Student: The target is a DUF2384 domain-containing protein from Microvirga, possibly just one domain of it: MSAAPAASIQSHDAAIVAKAVSRAAERLGLPGKVLGATIGLSEPSISRLKKGSYVLAPDSKSFELAILFLRAYRSLDAIVGGDATVAGRWLNSFNTALNARPVDAIQRITGLYQIIEYLDSRRAPL

The starting binder is a 64-residue minibinder: MTKEEKEELYDLLKKKFPDEKIFDRVYDIAYVLVEDSGSFEAFKELAESNPDISADELLKRFLN

A model of the two together, with the target as the first chain:
Amino acid sequence: MSAAPAASIQSHDAAIVAKAVSRAAERLGLPGKVLGATIGLSEPSISRLKKGSYVLAPDSKSFELAILFLRAYRSLDAIVGGDATVAGRWLNSFNTALNARPVDAIQRITGLYQIIEYLDSRRAPL
Amino acid sequence: MTKEEKEELYDLLKKKFPDEKIFDRVYDIAYVLVEDSGSFEAFKELAESNPDISADELLKRFLN
């Protein structure tokens, strides 16, 4: 059977990523405003995304940012050993290497990349 | 997931989807979804029972 139409495949991909993003943000305790700034969506769009009614188009900038956010989440979770409370405290504490609180830095694309690099470098020698 | 299950998830997905771009994306997504579901064994069984399944279809079926 031939592959499903691109729109159908994109719809399924969007739902998968949206659910993963929502769950990761919930575990980290990220406010909707912060998540919206991180992946380039308005607060109403984030609310719809959490309810499963927002279509996050796979070819959009927001989808790419969502994928990067998930990378940051996984890297952080690996360092904190799955302890969401520790992860939340790290996000809200000033980090001298980032010269910012991670929760503020993550809202900028350059900050999101810096966070990923920081977390991956800290995991490597562990 | 346990530490052992997280390591096994990495190995399972790396072996199944060796293309770096596919692997990186699927691992980061699956990590969150499997952790949220609490059932690594269900994910593993689905992946192993479907040797030709695409990454997107594997994740879709796991959610459904």

Where do they meet?

Tutor: The binder's second helix lies across a helical face of the target, where Ala20, Ala24, Ile67, Leu70 and Tyr73 are bordered by Arg23, Arg27, Arg71, Arg74 and Asp77. Its fourth helix reaches the target's Ile16 and Lys19. All the structures and binding effects here come from computation, not measurement.

Student: The binder's Glu41, in helix 3, has no steady contact with the target. Does Glu41Lys leave the target more firmly bound?

Tutor: No, about as firmly, by prediction. Lysine finds no lasting partner either, so the starting binder remains our working design.

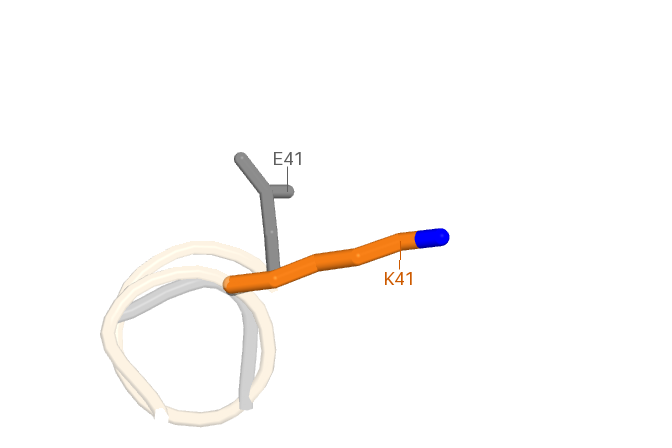
Glu41Lys, with no target residue near enough to draw; close-ups show the old side chain in gray, the new in orange and target residues in blue. Only one of the repeated predictions is pictured each time, with dashes for its possible hydrogen bonds; the discussion ignores those that don't recur across predictions.

Student: Leu63, in helix 4, rests against the target's Ile16 and Lys19. Is Leu63Thr expected to enhance or reduce affinity?

Tutor: It is expected to enhance it, and this mutant becomes the working design. Threonine only grazes those two residues, so the contacts don't explain the gain.

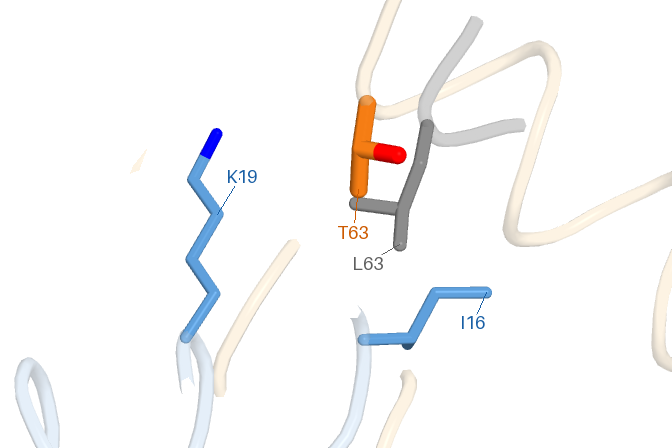
Leu63Thr beside the target's Ile16 and Lys19.

Student: Leu33, in helix 2, lies against the target's Lys19 and Ala20. After Leu33Tyr, does binding go down?

Tutor: Yes, predicted binding falls sharply. Tyrosine keeps both contacts, adds packing on the target's Ile16 and hydrogen-bonds to its backbone. However, the binder's Glu35 stops packing against the target's Arg27. Perhaps the large ring shifts how the helix sits.

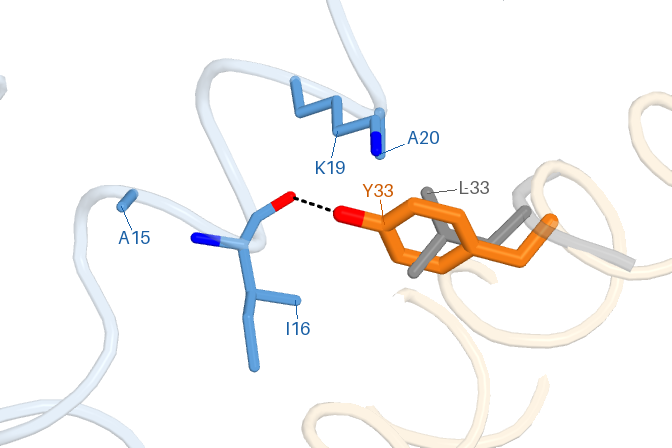
Leu33Tyr with the target's Ile16, Lys19 and Ala20.

Student: The binder's Asp24, in helix 2, just brushes the target's Arg71. Suppose it carries Asp24Glu. Is it a poorer binder?

Tutor: No, it is predicted to be about as good, and we keep aspartate. The longer glutamate forms a salt bridge with Arg71, but water may compete away much of that benefit.

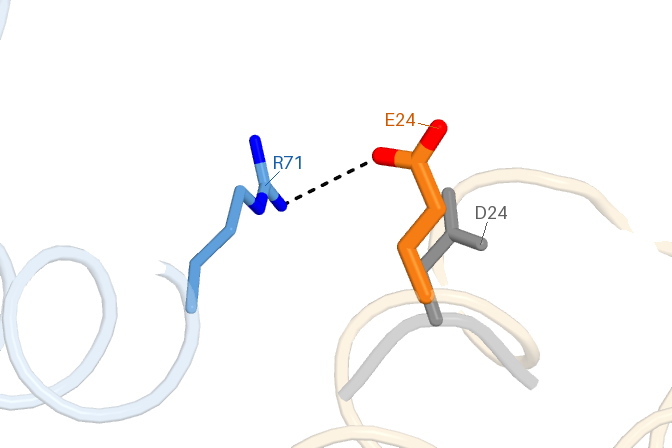
Asp24Glu near the target's Arg71.

Student: Val32, in helix 2, nestles among the target's Ala20, Arg23, Ala24 and Tyr73. Does Val32Glu hold the target more firmly than the working design?

Tutor: No, far less firmly in the predictions, which cannot settle on a reliable placement for the binder. That leaves no new contacts to interpret, but burying a charge in a largely nonpolar hollow is probably costly.

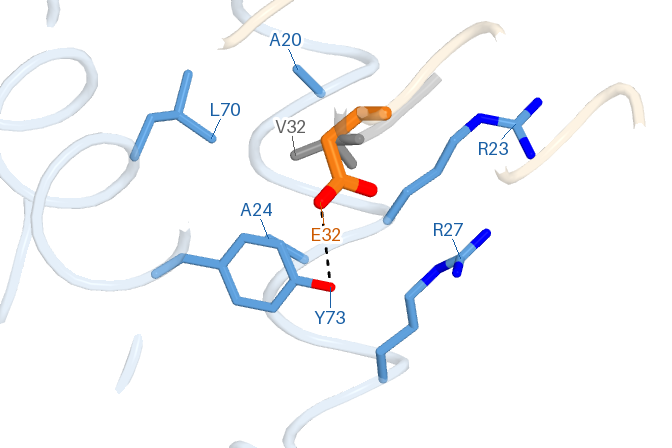
Val32Glu among the target's Ala20, Arg23, Ala24 and Tyr73.

Student: Asp28, also in helix 2, touches the target's Leu70 and forms salt bridges with its Arg71 and Arg74. Should Asp28Ser raise or lower affinity?

Tutor: It is expected to raise it, so we carry it forward. Serine still touches Leu70 and hydrogen-bonds to Arg74. The binder's Asp24 now pairs with Arg74, and its Ile29 meets the target's Ile67 as its Arg25 lets go. A small, neutral side chain may let the helix settle while the neighboring acid serves the arginines.

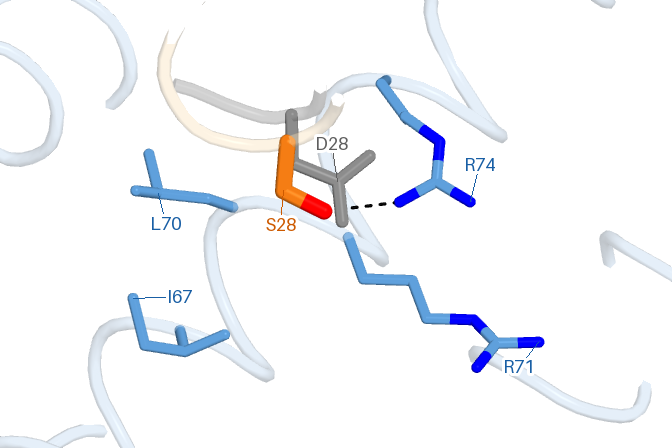
Asp28Ser with the target's Leu70, Arg71 and Arg74.

Student: Tyr31, in helix 2, lies against the target's Tyr73, Arg74 and Asp77, hydrogen-bonding to the last. Does binding drop after Tyr31Asn?

Tutor: Yes, the predicted drop is large. Of those partners, asparagine keeps only Arg74. It seems too short to cover the ring's footprint or reach Asp77.

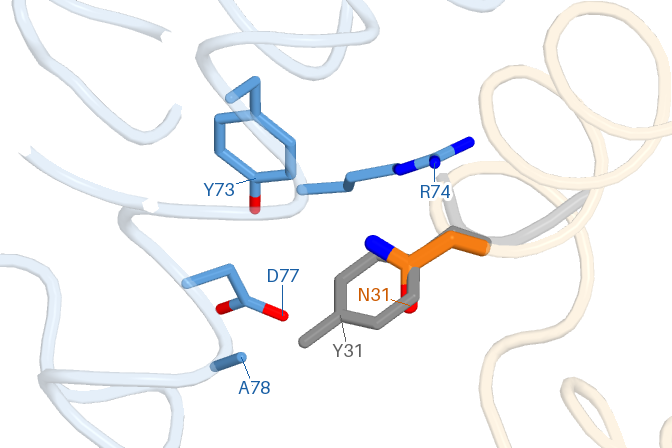
Tyr31Asn facing the target's Tyr73, Arg74 and Asp77.

Student: Suppose Tyr31Lys replaces that same ring and its hydrogen bond instead. Is the binder poorer?

Tutor: Yes, much poorer, by prediction. Lysine makes a salt bridge with the target's Asp77 but loses the packing on Tyr73 and Arg74. Charge pairing apparently cannot replace a broad aromatic surface here.

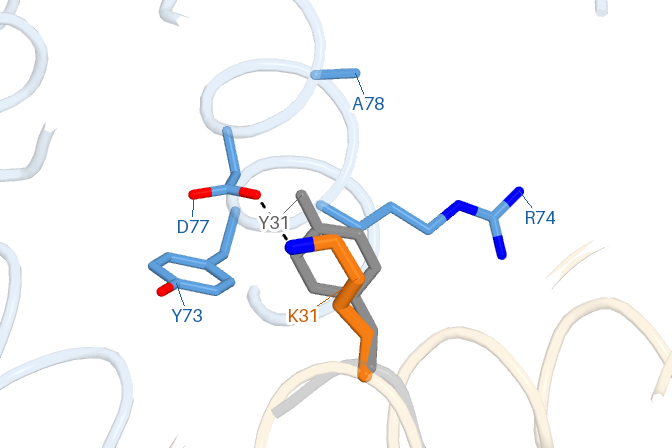
Tyr31Lys facing the target's Tyr73, Arg74 and Asp77.

Student: In helix 2, Ile29 touches the target's Val17 and Ile67, and Leu33 its Lys19 and Ala20. Does Ile29Leu/Leu33Tyr give a firmer hold?

Tutor: No, the modelled hold is less firm. Leu29 contacts the target's Ile16, Val17 and Leu70, and Tyr33 again bonds to the Ile16 backbone, while the binder's Val32 loses the target's Ala24. The tyrosine is a plausible culprit, but this pair doesn't reveal leucine's own effect.

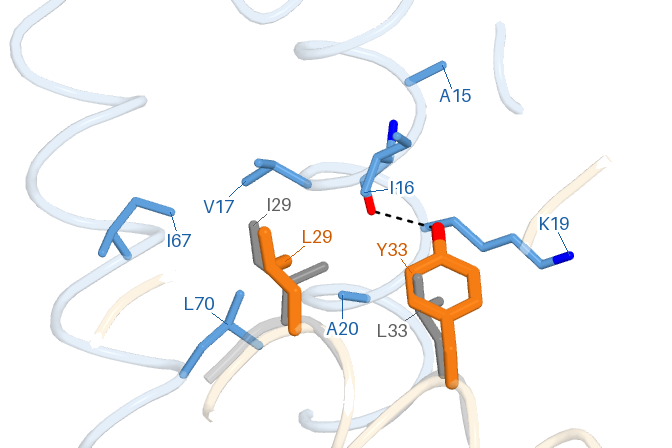
Ile29Leu/Leu33Tyr with the target's Ile16, Val17, Lys19, Ala20, Ile67 and Leu70.

Student: Leu33Tyr/Glu41Lys changes that leucine over the target's Lys19 and Ala20, plus the glutamate with no steady partner. Is it expected to enhance or reduce affinity?

Tutor: It is expected to reduce it. Tyr33 makes the same backbone bond, Val32 again leaves the target's Ala24, and Lys41 stays out of contact. Since Glu41Lys alone changes little, tyrosine is the likelier cause.

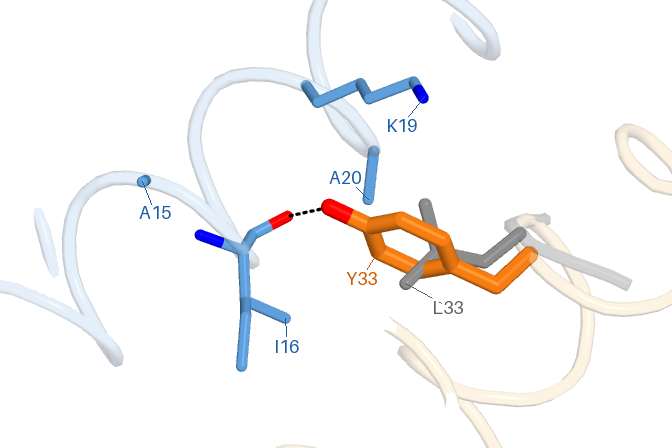
Leu33Tyr, from Leu33Tyr/Glu41Lys, with the target's Ile16, Lys19 and Ala20.

Student: The working design's Thr63 only skims the target's Ile16. Does binding go down after Thr63Met?

Tutor: No, predicted binding stays about level, and threonine stays. Methionine restores packing on the target's Ile16 and Lys19 to no clear benefit. So smaller size alone is unlikely to explain threonine's advantage over leucine.

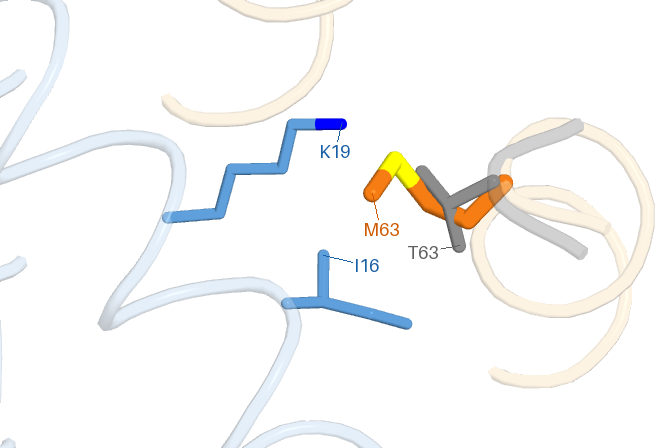
Thr63Met beside the target's Ile16 and Lys19.

Student: Ser28 touches the target's Leu70 and hydrogen-bonds to its Arg74. Suppose we have Ser28Tyr. Is the binder poorer?

Tutor: Yes, it is predicted to be poorer. The ring lies against Leu70, Arg71 and Arg74, but the binder's Asp24 loses its salt bridges to both arginines. Bulk here probably obstructs that pairing.

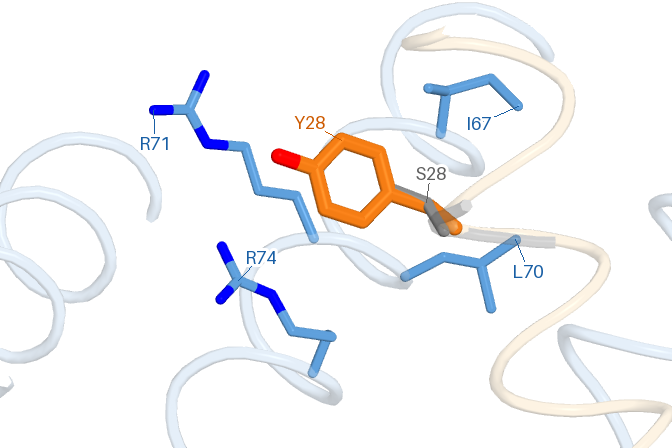
Ser28Tyr with the target's Leu70, Arg71 and Arg74.

Student: Asp36, in helix 2, forms salt bridges with the target's Arg23 and Arg27. Is the target more firmly bound with Asp36Ser?

Tutor: No, less firmly, as modelled. Serine touches and hydrogen-bonds to Arg23, and the binder's Glu35 picks up Arg27, though it also sits near the target's like-charged Asp77. An acid at 36 seems better suited to the two arginines.

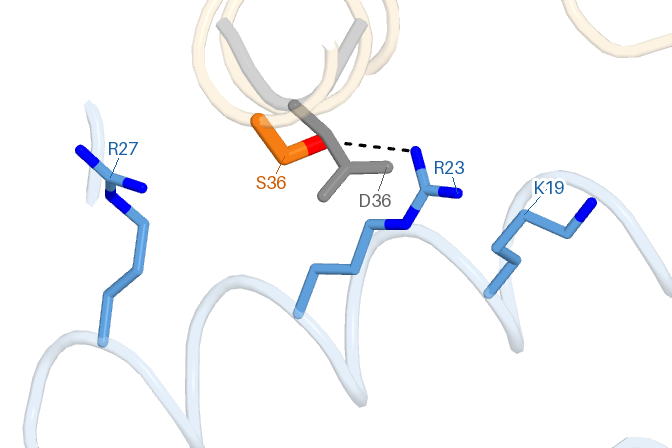
Asp36Ser near the target's Arg23 and Arg27.

Student: Ser28Tyr/Leu33Ile replaces the serine by the target's Leu70 and Arg74, and the leucine on its Lys19 and Ala20. Should affinity rise or fall?

Tutor: It is expected to fall. Isoleucine keeps leucine's partners, while Tyr28 again contacts both arginines and Asp24 loses its bridges. That resembles Ser28Tyr alone, so isoleucine appears to offer no rescue.

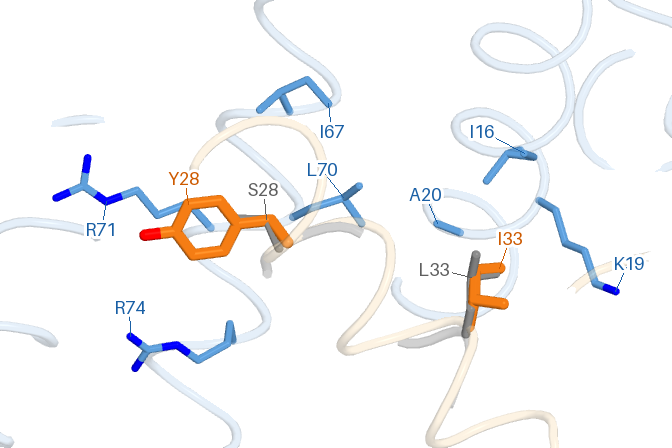
Ser28Tyr/Leu33Ile with the target's Lys19, Ala20, Leu70, Arg71 and Arg74.

Student: Asp56, in helix 4, sits near the target's Asp13, another negative charge. Does binding go down after Asp56Asn?

Tutor: No, it stays roughly level in the predictions, so we leave aspartate. Asparagine removes the like-charge pairing and makes only faint contact with Asp13, suggesting the repulsion costs little.

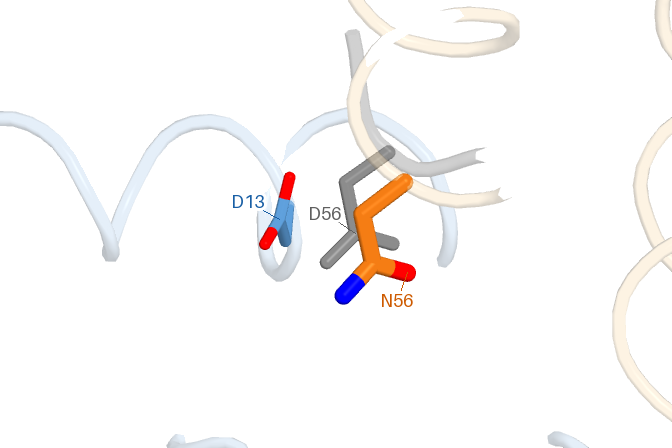
Asp56Asn near the target's Asp13.

Student: Tyr10, in helix 1, has no steady target contact, and Leu33 still lies on the target's Lys19 and Ala20. Suppose we have Tyr10Arg/Leu33His. Is the binder poorer?

Tutor: No, it is predicted to be better, and becomes the working design. Arg10 has no steady contact either. His33 touches the target's Ile16 and Lys19 and hydrogen-bonds to the Ile16 backbone. The binder's Tyr31 gains a bond to the target's Ala78 backbone and its Glu35 bridges to Arg27, although Val32 loses Ala24. A compact polar ring may suit this spot, but neither mutation can be credited alone.

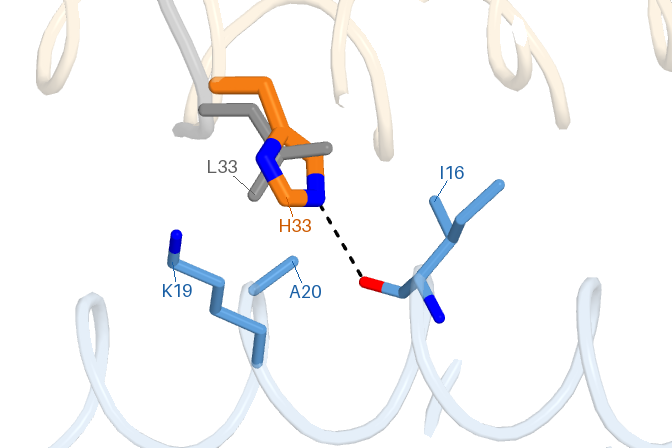
Leu33His, from Tyr10Arg/Leu33His, with the target's Ile16, Lys19 and Ala20.

Student: With His33 bonded to the target's Ile16 backbone and touching its Lys19, does His33Tyr bind more firmly?

Tutor: No, less firmly, by prediction, so histidine stays. Tyrosine keeps these contacts and adds the target's Ala20. The backbone bond therefore cannot be the whole story, and the larger ring may simply fit less well.

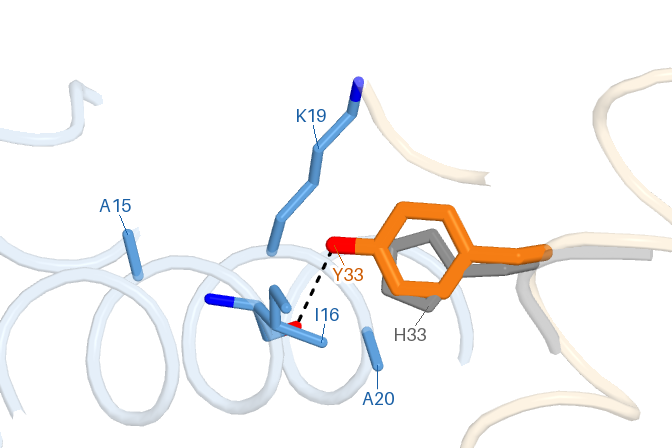
His33Tyr with the target's Ile16, Lys19 and Ala20.

Student: Which design is best overall?

Tutor: The one carrying Tyr10Arg/Asp28Ser/Leu33His/Leu63Thr, with a confidently modelled interface and far better predicted binding than the start. Its sequence is: MTKEEKEELRDLLKKKFPDEKIFDRVYSIAYVHVEDSGSFEAFKELAESNPDISADELLKRFTN

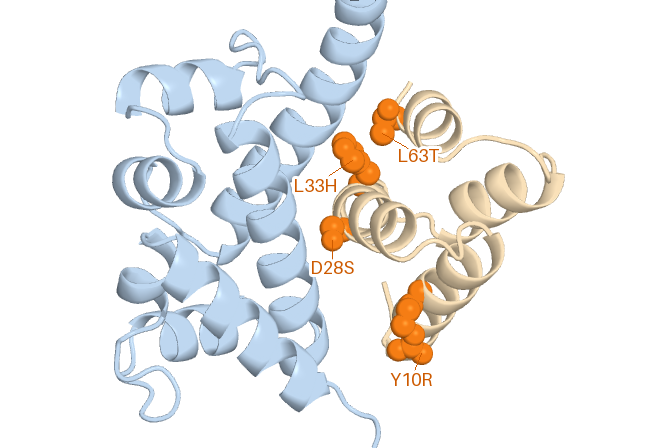
The whole final complex, with the target pale blue, the binder pale orange and the side chains that differ from the start as orange spheres.

Student: What does this target want from a binder?

Tutor: The predictions favor an interface carried by helix 2. They favor tyrosine at 31, spanning the target's Tyr73, Arg74 and Asp77, and a small nonpolar valine at 32, against its Ala20 and Tyr73. An acid at 36 suits the target's Arg23 and Arg27, while a small serine at 28 appears to let the binder's Asp24 pair with Arg71 and Arg74. At 33 they favor histidine, seen only alongside Arg10, and at 63 threonine or methionine over leucine.

They disfavor a negative charge at 32, asparagine or lysine at 31, serine at 36, and tyrosine at 28 or 33. An extra contact or salt bridge is no guarantee of better predicted binding, so check what each mutation does to its neighbors.